# Editing a minibinder against a gammaproteobacterial cytoplasmic protein

The target is a cytoplasmic protein from Gammaproteobacteria, or possibly one domain of it.

Target sequence: MSTQGTYGDPKLMYKLANYRMPFGKHSNALLIDLPVAYLDWFSKKGFPSSELGELMRIVHETKADGMEHWLDRVRNPVSQV

Starting binder sequence: MSIEEIVDEILRRLKVDNVSDDEAKEFADPFFGAKGKEGFKDVLKWVLREVGVELSEEEIEKILPKVMREFARRVKEKGKPKLAEIVLEMLQ

Computed backbone of the complex, before any changes:
Amino acid sequence: MSTQGTYGDPKLMYKLANYRMPFGKHSNALLIDLPVAYLDWFSKKGFPSSELGELMRIVHETKADGMEHWLDRVRNPVSQV
Amino acid sequence: MSIEEIVDEILRRLKVDNVSDDEAKEFADPFFGAKGKEGFKDVLKWVLREVGVELSEEEIEKILPKVMREFARRVKEKGKPKLAEIVLEMLQ
Repeated sequence: MSTQGTYGDPKLMYKLANYRMPFGKHSNALLIDLPVAYLDWFSKKGFPSSELGELMRIVHETKADGMEHWLDRVRNPVSQV
Repeated sequence: MSIEEIVDEILRRLKVDNVSDDEAKEFADPFFGAKGKEGFKDVLKWVLREVGVELSEEEIEKILPKVMREFARRVKEKGKPKLAEIVLEMLQ
């Protein structure tokens, strides 16, 4: 998941801009806004089996890579205005 | 889809086997939060959506206690009595 296509994929950006956590202590928060510590728990125990889990893993890796500016673009997409 | 099958999907998708019973409180918090039964309901709704089952709010409310009790029974069988107690307490 560490390809150039991840950070340049407008379909992924659109999806993450609207994807909310369906359960837990951060229910209804955007996945991109989940705290790193919360994502760390899932990283160690296994992300949920689903698209939810795949997107959570991407967000976790993005934060670990220091790519917070890309998450800012997901929140405020320039090319979609 | 039976109660037992719904619980199978919950156990599988949340990776319950990866969490020891000593971690039961730490498991419950990320998945259910401080919302108790309403937190478990959120998980149930999510799993039903993931498997393509549509139930009304009324039907979900009807099965929720049964799903929670079966979940508790199954995790107790897996050697996780603390997790079972946490979930059963949510029904109070």

Every structure here is a computed model of binder and target together, so the outcomes are predictions rather than measurements.

## Step 1: Leucine in place of Arg13

Problem: Does leucine in place of the binder's Arg13 weaken or strengthen its grip on the target?

Solution: Neither, the predicted grip is essentially unchanged. Arg13, in helix 1, hydrogen-bonds to the backbone of target Ser49 through both its own backbone and its side chain. Leucine keeps the backbone bond and rests against the serine, while binder Lys15 gains a hydrogen bond to it. The trade looks even, and the starting sequence remains the working design.

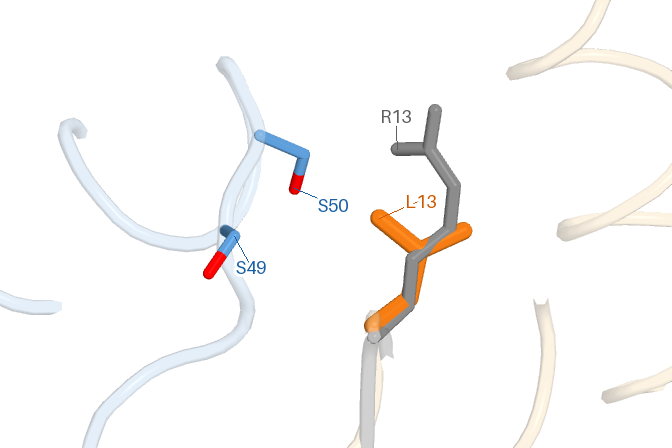
Leucine (orange) in place of the binder's Arg13 (gray), with target Ser49 and Ser50 in blue. In every panel, a dashed line is a polar contact in that particular model; the discussion ignores those that don't recur across predictions.

## Step 2: Asparagine in place of Pro30

Problem: With asparagine in place of Pro30, does the binder lose or gain affinity?

Solution: It gains predicted affinity. In helix 2, Pro30 lies against target Trp41 and Phe42, and its backbone hydrogen-bonds to target Tyr38. Asparagine keeps that bond, packs against Tyr38 and Trp41, and adds a hydrogen bond to target Lys25. Binder Glu26 also forms one to Trp41.

Proline restricts the backbone and lacks an amide hydrogen, so its removal may matter more than any new bond. Asn30 joins the working design.

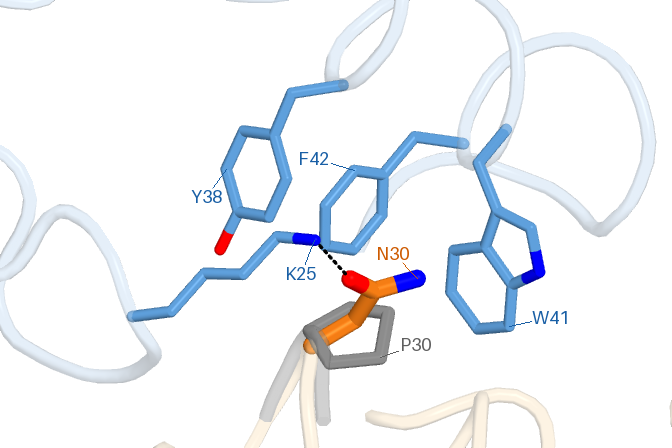
Asparagine in place of Pro30, with target Lys25, Tyr38, Trp41 and Phe42.

## Step 3: Isoleucine in place of Glu26

Problem: Is isoleucine in place of Glu26 a downgrade from the working design?

Solution: No, it is predicted to be a lateral move. Glu26, in binder helix 2, both leans on target Trp41 and hydrogen-bonds to it. Isoleucine keeps only the packing, which suggests that nonpolar contact with the ring serves about as well. Glu26 stays.

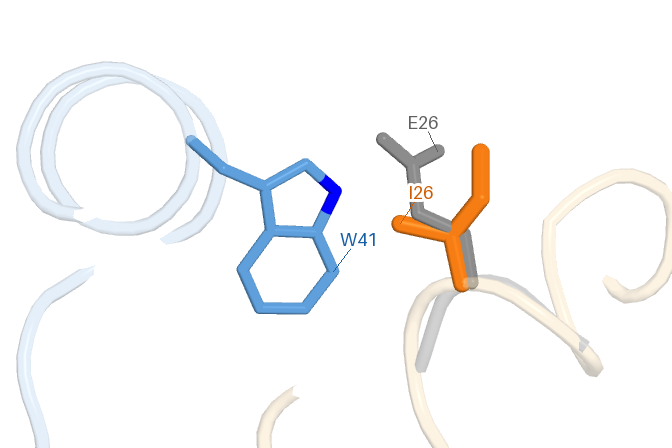
Isoleucine in place of Glu26, with target Trp41.

## Step 4: Asparagine in place of Glu50

Problem: What does asparagine in place of the binder's Glu50 do to binding?

Solution: Nothing notable; modelled binding holds steady. Glu50, in helix 3, only grazes target Ser50, whereas asparagine hydrogen-bonds to it. Meanwhile binder Trp46 loses its packing against Ser50, and the side chain of binder Arg13 releases target Ser49. These changes may cancel, and the edit is dropped.

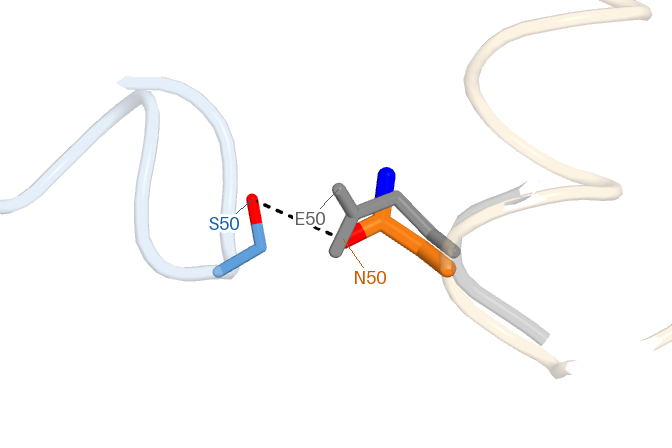
Asparagine in place of Glu50, with target Ser50.

## Step 5: Lysine in place of Arg49

Problem: Does lysine in place of the binder's Arg49 hurt or help binding?

Solution: Neither, according to the prediction. Arg49, in helix 3, just brushes target Pro22. Lysine keeps the positive charge but makes no lasting contact with the target, and there was probably little to lose. Arg49 stays.

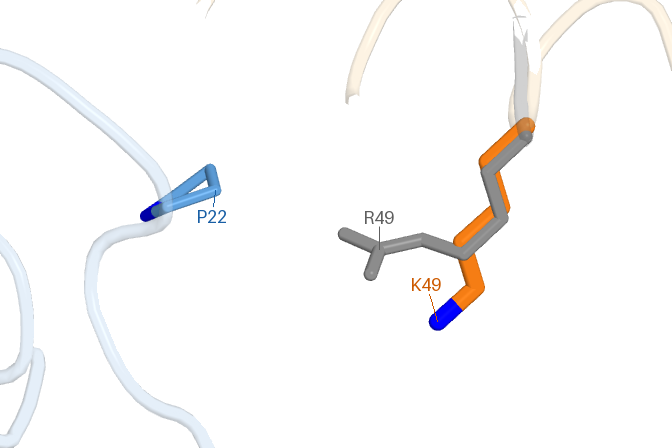
Lysine in place of Arg49, with target Pro22.

## Step 6: Isoleucine in place of Trp46

Problem: Does isoleucine in place of the binder's Trp46 weaken or strengthen its grip?

Solution: It greatly weakens the predicted grip. From helix 3, Trp46 spreads across target Pro22, Phe23, Pro48, Ser50 and Leu52, a mostly nonpolar patch. Isoleucine reaches only Pro22. Binder Lys15 also shifts its hydrogen bond from the backbone of target Phe47 to target Ser49.

Being hydrophobic is apparently not enough here, and the patch seems to need the breadth of a large ring. The working design keeps Trp46.

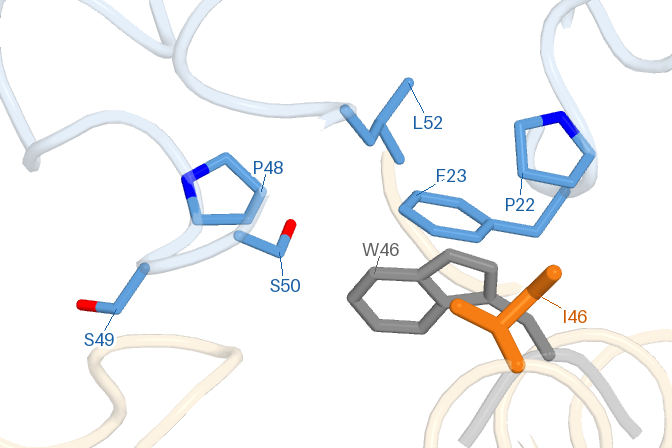
Isoleucine in place of Trp46, with target Pro22, Phe23, Pro48, Ser49, Ser50 and Leu52.

## Step 7: Glutamate in place of Gly33

Problem: With glutamate in place of Gly33, does the binder lose or gain affinity?

Solution: It loses predicted affinity. Gly33 sits in a binder loop, scarcely touching target Gly24 and Lys25, and glutamate packs against both. Binder Glu50 gains a hydrogen bond to target Ser50, while binder Arg13 and Trp46 lose the same contacts as in step 4.

Those losses were tolerated there, so the contacts do not readily explain this result. The loop may need glycine's small size or backbone freedom. Gly33 stays.

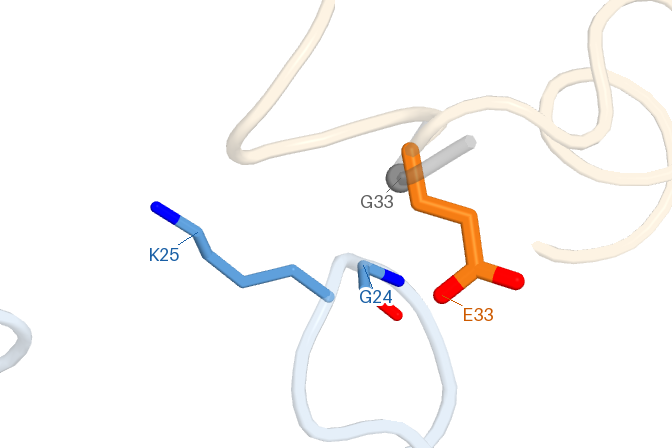
Glutamate in place of Gly33, with target Gly24 and Lys25.

## Step 8: Proline in place of Glu23

Problem: Should proline in place of Glu23 count as a downgrade from the working design?

Solution: Yes, a predicted downgrade. Glu23, in a binder loop, forms a salt bridge with target Lys45, while proline finds no stable partner. The contacts around target Ser49 and Ser50 shift as in step 7. Losing the charge pair is the likely cost, though proline may also strain the loop. Glu23 is retained.

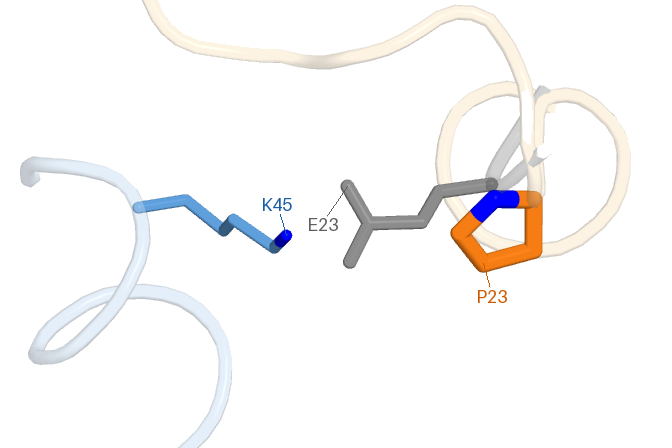
Proline in place of Glu23, with target Lys45.

## Step 9: Aspartate in place of Glu50

Problem: What does aspartate in place of the binder's Glu50 do to binding?

Solution: Very little; predicted binding holds steady. Like asparagine, the shorter acid turns a faint contact with target Ser50 into a hydrogen bond, with the same losses at binder Arg13 and Trp46. Charged or neutral, a partner for this serine seems to bring no net benefit. Glu50 stays.

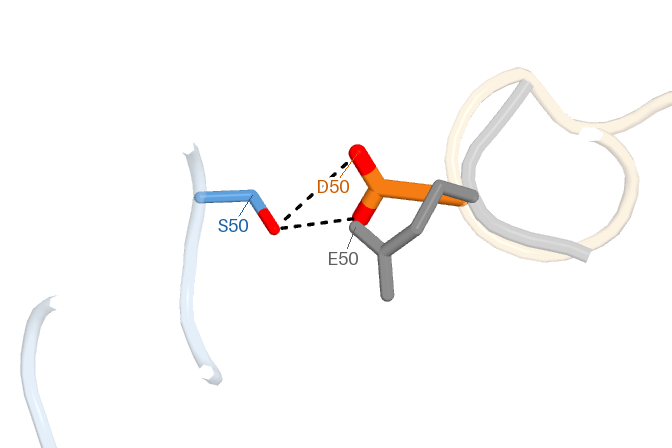
Aspartate in place of Glu50, with target Ser50.

## Step 10: Alanine in place of Arg49

Problem: Does alanine in place of the binder's Arg49 hurt or help binding?

Solution: Neither, in the model. Alanine gives up the charge, most of the side chain and the glancing contact with target Pro22. Together with the lysine result, this suggests that position 49 contributes little to the interface. The working design is unchanged.

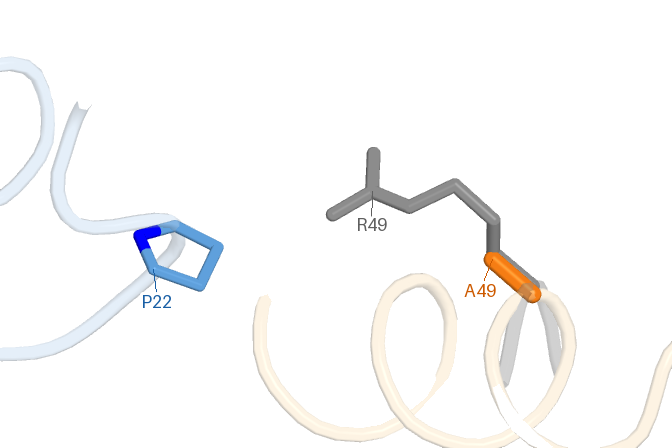
Alanine in place of Arg49, with target Pro22.

## Step 11: Aspartate in place of Glu26

Problem: Does aspartate in place of the binder's Glu26 loosen or tighten its grip?

Solution: Neither, the computed grip is about the same. One carbon shorter, aspartate loses glutamate's hydrogen bond and packing with target Trp41 and only skims the ring. Neither interaction appears essential. The edit is not carried forward.

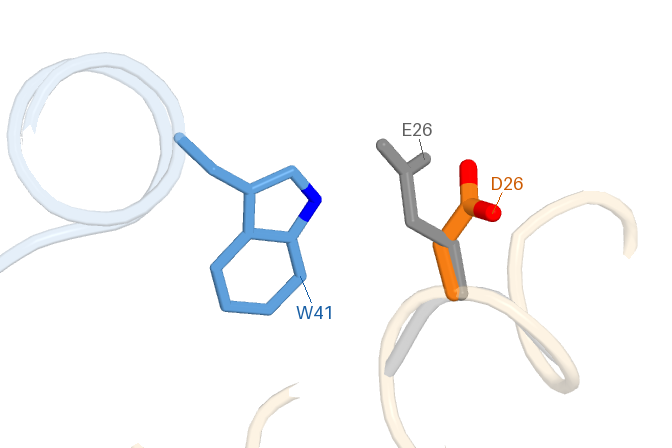
Aspartate in place of Glu26, with target Trp41.

## Step 12: Glycine in place of Asp42

Problem: With glycine in place of Asp42, does the binder lose or gain affinity?

Solution: It is predicted to lose affinity. Asp42, in helix 3, presses against target Phe23, while glycine hardly reaches that residue or neighboring Pro22. Binder Val19 gains packing against target Trp41, and the shifts of step 7 around target Ser49 and Ser50 recur. Removing the side chain probably leaves Phe23 less covered, and glycine may also destabilize the helix. Asp42 stays.

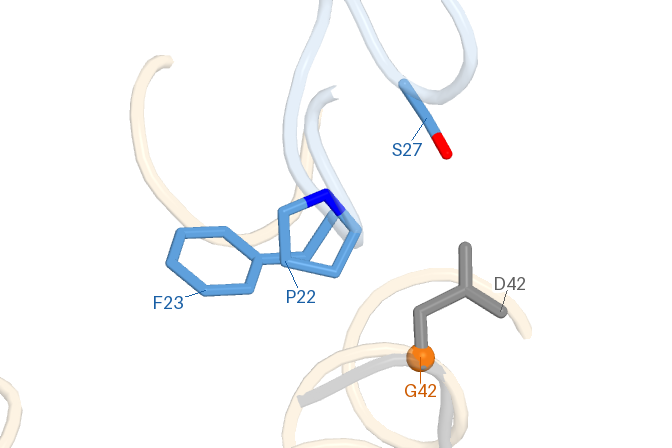
Glycine in place of Asp42, with target Pro22, Phe23 and Ser27.

## Step 13: Glutamine in place of Phe27

Problem: Is glutamine in place of Phe27 a downgrade from the working design?

Solution: No, it is a predicted upgrade. Both side chains pack against target Trp41 from binder helix 2, so the contact changes lie elsewhere. Binder Leu14 now meets target Phe23 and Pro48, and binder Val19 meets Trp41. Binder Glu26 loses its hydrogen bond to Trp41, and binder Phe31 stops packing against Phe23.

One reading is that a slimmer, more flexible side chain lets the binder settle differently on the target. Gln27 joins Asn30 in the working design.

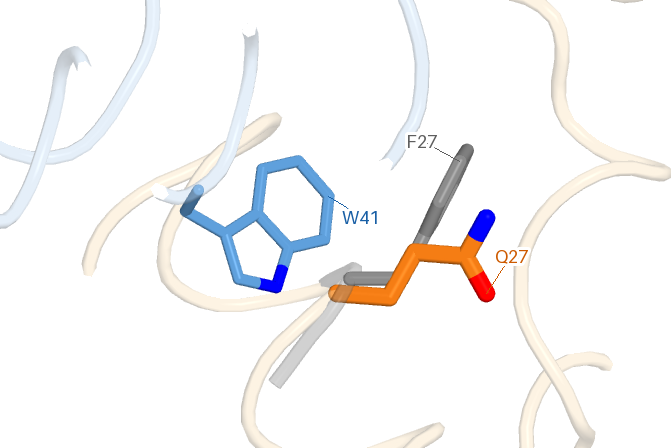
Glutamine in place of Phe27, with target Trp41.

## Step 14: Proline in place of Asn30

Problem: With Gln27 present, what does proline in place of the binder's Asn30 do to binding?

Solution: It weakens predicted binding. Proline again lies against target Trp41 and Phe42, giving up the hydrogen bond to target Lys25 and the packing against target Tyr38. Binder Leu14 comes off target Pro48, binder Glu26 comes off Trp41, and contacts around target Ser49 and Ser50 rearrange. Asparagine thus beats proline with either residue at position 27, and it stays.

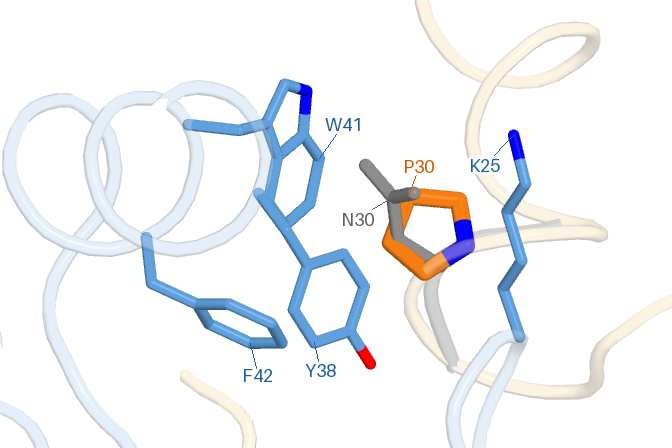
Proline in place of Asn30, with target Lys25, Tyr38, Trp41 and Phe42.

## Step 15: Glycine in place of Asp29

Problem: Does glycine in place of the binder's Asp29 hurt or help binding?

Solution: Neither, as computed. Asp29, in helix 2, holds target Lys25 through a salt bridge, packing and a hydrogen bond between backbones. Glycine keeps only a light touch on target Gly24 and Lys25, and contacts again shuffle around target Ser49 and Ser50. The contacts do not explain why so much can go at no apparent cost. Asp29 remains.

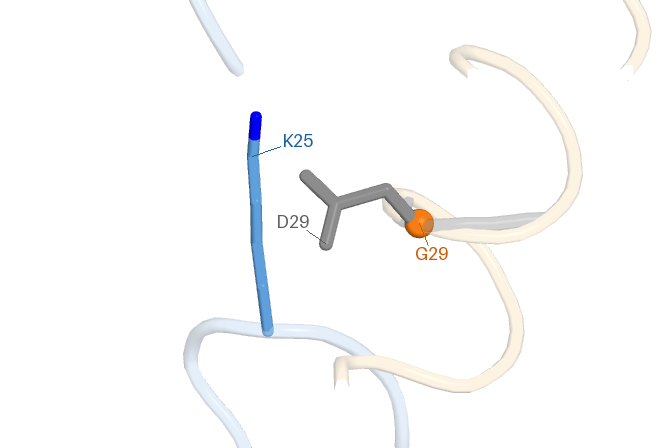
Glycine in place of Asp29, with target Lys25.

## Step 16: Histidine in place of Arg12

Problem: Does histidine in place of the binder's Arg12 weaken or strengthen its grip?

Solution: Neither, the expected grip barely changes. From helix 1, both residues make only marginal contact with target Ser49, so the position is probably too peripheral to matter much. Arg12 stays.

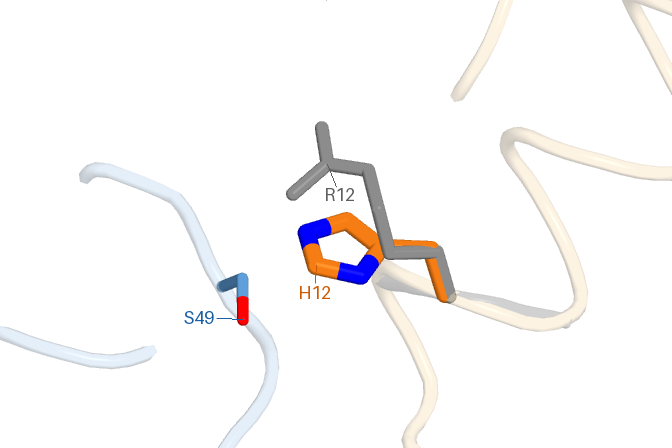
Histidine in place of Arg12, with target Ser49.

## Step 17: Histidine in place of Lys15

Problem: With histidine in place of Lys15, does the binder lose or gain affinity?

Solution: Neither gain nor loss is predicted. In this binder loop, histidine does what lysine does, resting on target Gly46 and hydrogen-bonding to the backbone of target Phe47. Binder Arg13 adds packing against target Ser49. Lysine and histidine can both donate a hydrogen bond, which may explain the tie. Lys15 is kept.

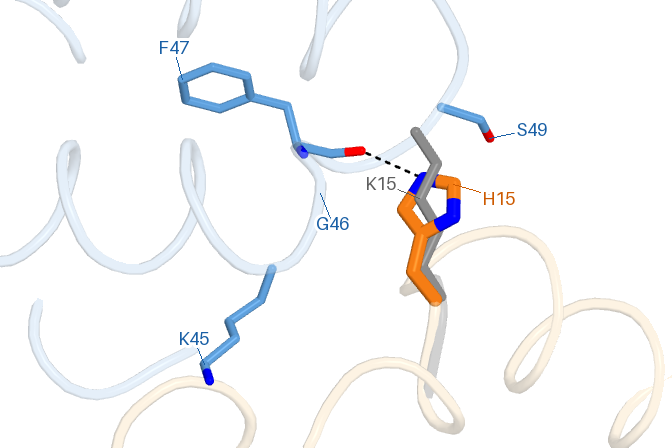
Histidine in place of Lys15, with target Lys45, Gly46, Phe47 and Ser49.

## Step 18: Methionine in place of Asn30

Problem: Should methionine in place of Asn30 count as a downgrade from the working design?

Solution: No, the prediction is essentially a lateral move. Methionine preserves the backbone bond to target Tyr38 and the packing against target Tyr38 and Trp41, but loses the hydrogen bond to target Lys25. Binder Asp29 also loses its backbone bond to that lysine, and contacts shift around target Ser49 and Ser50.

Asparagine's advantage over proline therefore seems to come from a freer backbone or from packing against Tyr38, both of which methionine shares. Asn30 stays.

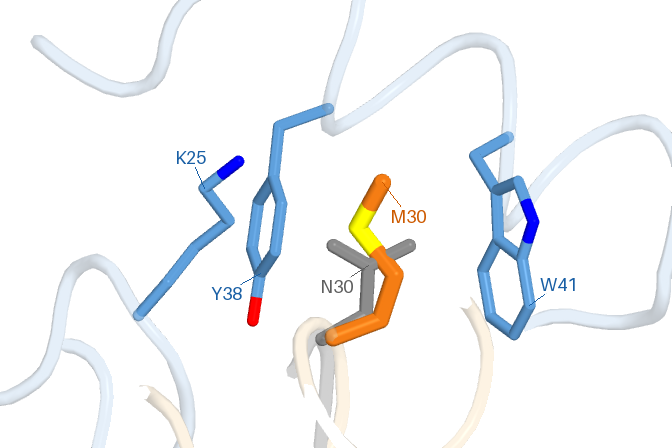
Methionine in place of Asn30, with target Lys25, Tyr38 and Trp41.

## The final design

The best design overall carries glutamine in place of Phe27 and asparagine in place of Pro30. It is predicted to bind far better than the starting design, and its interface is modelled with confidence.

Final binder sequence: MSIEEIVDEILRRLKVDNVSDDEAKEQADNFFGAKGKEGFKDVLKWVLREVGVELSEEEIEKILPKVMREFARRVKEKGKPKLAEIVLEMLQ

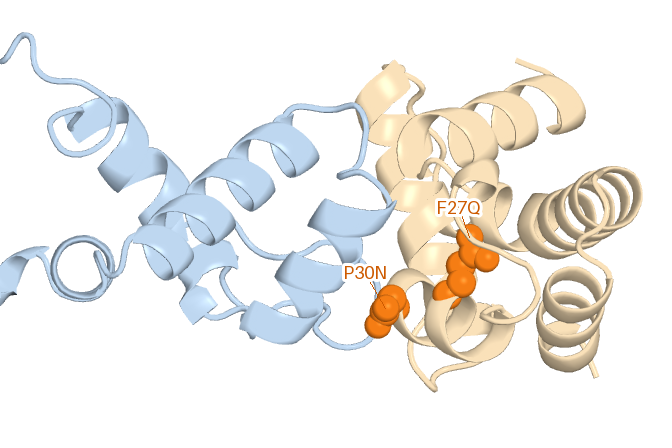
The final complex, with the target in pale blue, the binder in pale orange and the side chains of binder Gln27 and Asn30 as orange spheres.

## What this target wants from a binder

The predictions favor broad coverage of the target's nonpolar patch at Pro22, Phe23, Pro48 and Leu52. The large aromatic side chain of binder Trp46 appears to anchor it, with binder Leu14, Asp42 and Val43 gathered around Phe23.

Beside target Tyr38 and Trp41, they favor glutamine over phenylalanine at binder position 27, and asparagine or methionine at position 30. They also favor keeping the acidic binder Glu23 opposite target Lys45, and glycine at binder position 33. Lysine and histidine serve equally as hydrogen-bond donors at binder position 15, while positions 12, 13, 26, 29, 49 and 50 tolerate the edits tried without improving.

The binder edits to avoid, on these predictions, are proline at 23 or 30, glutamate at 33, glycine at 42 and, above all, shrinking Trp46 to isoleucine.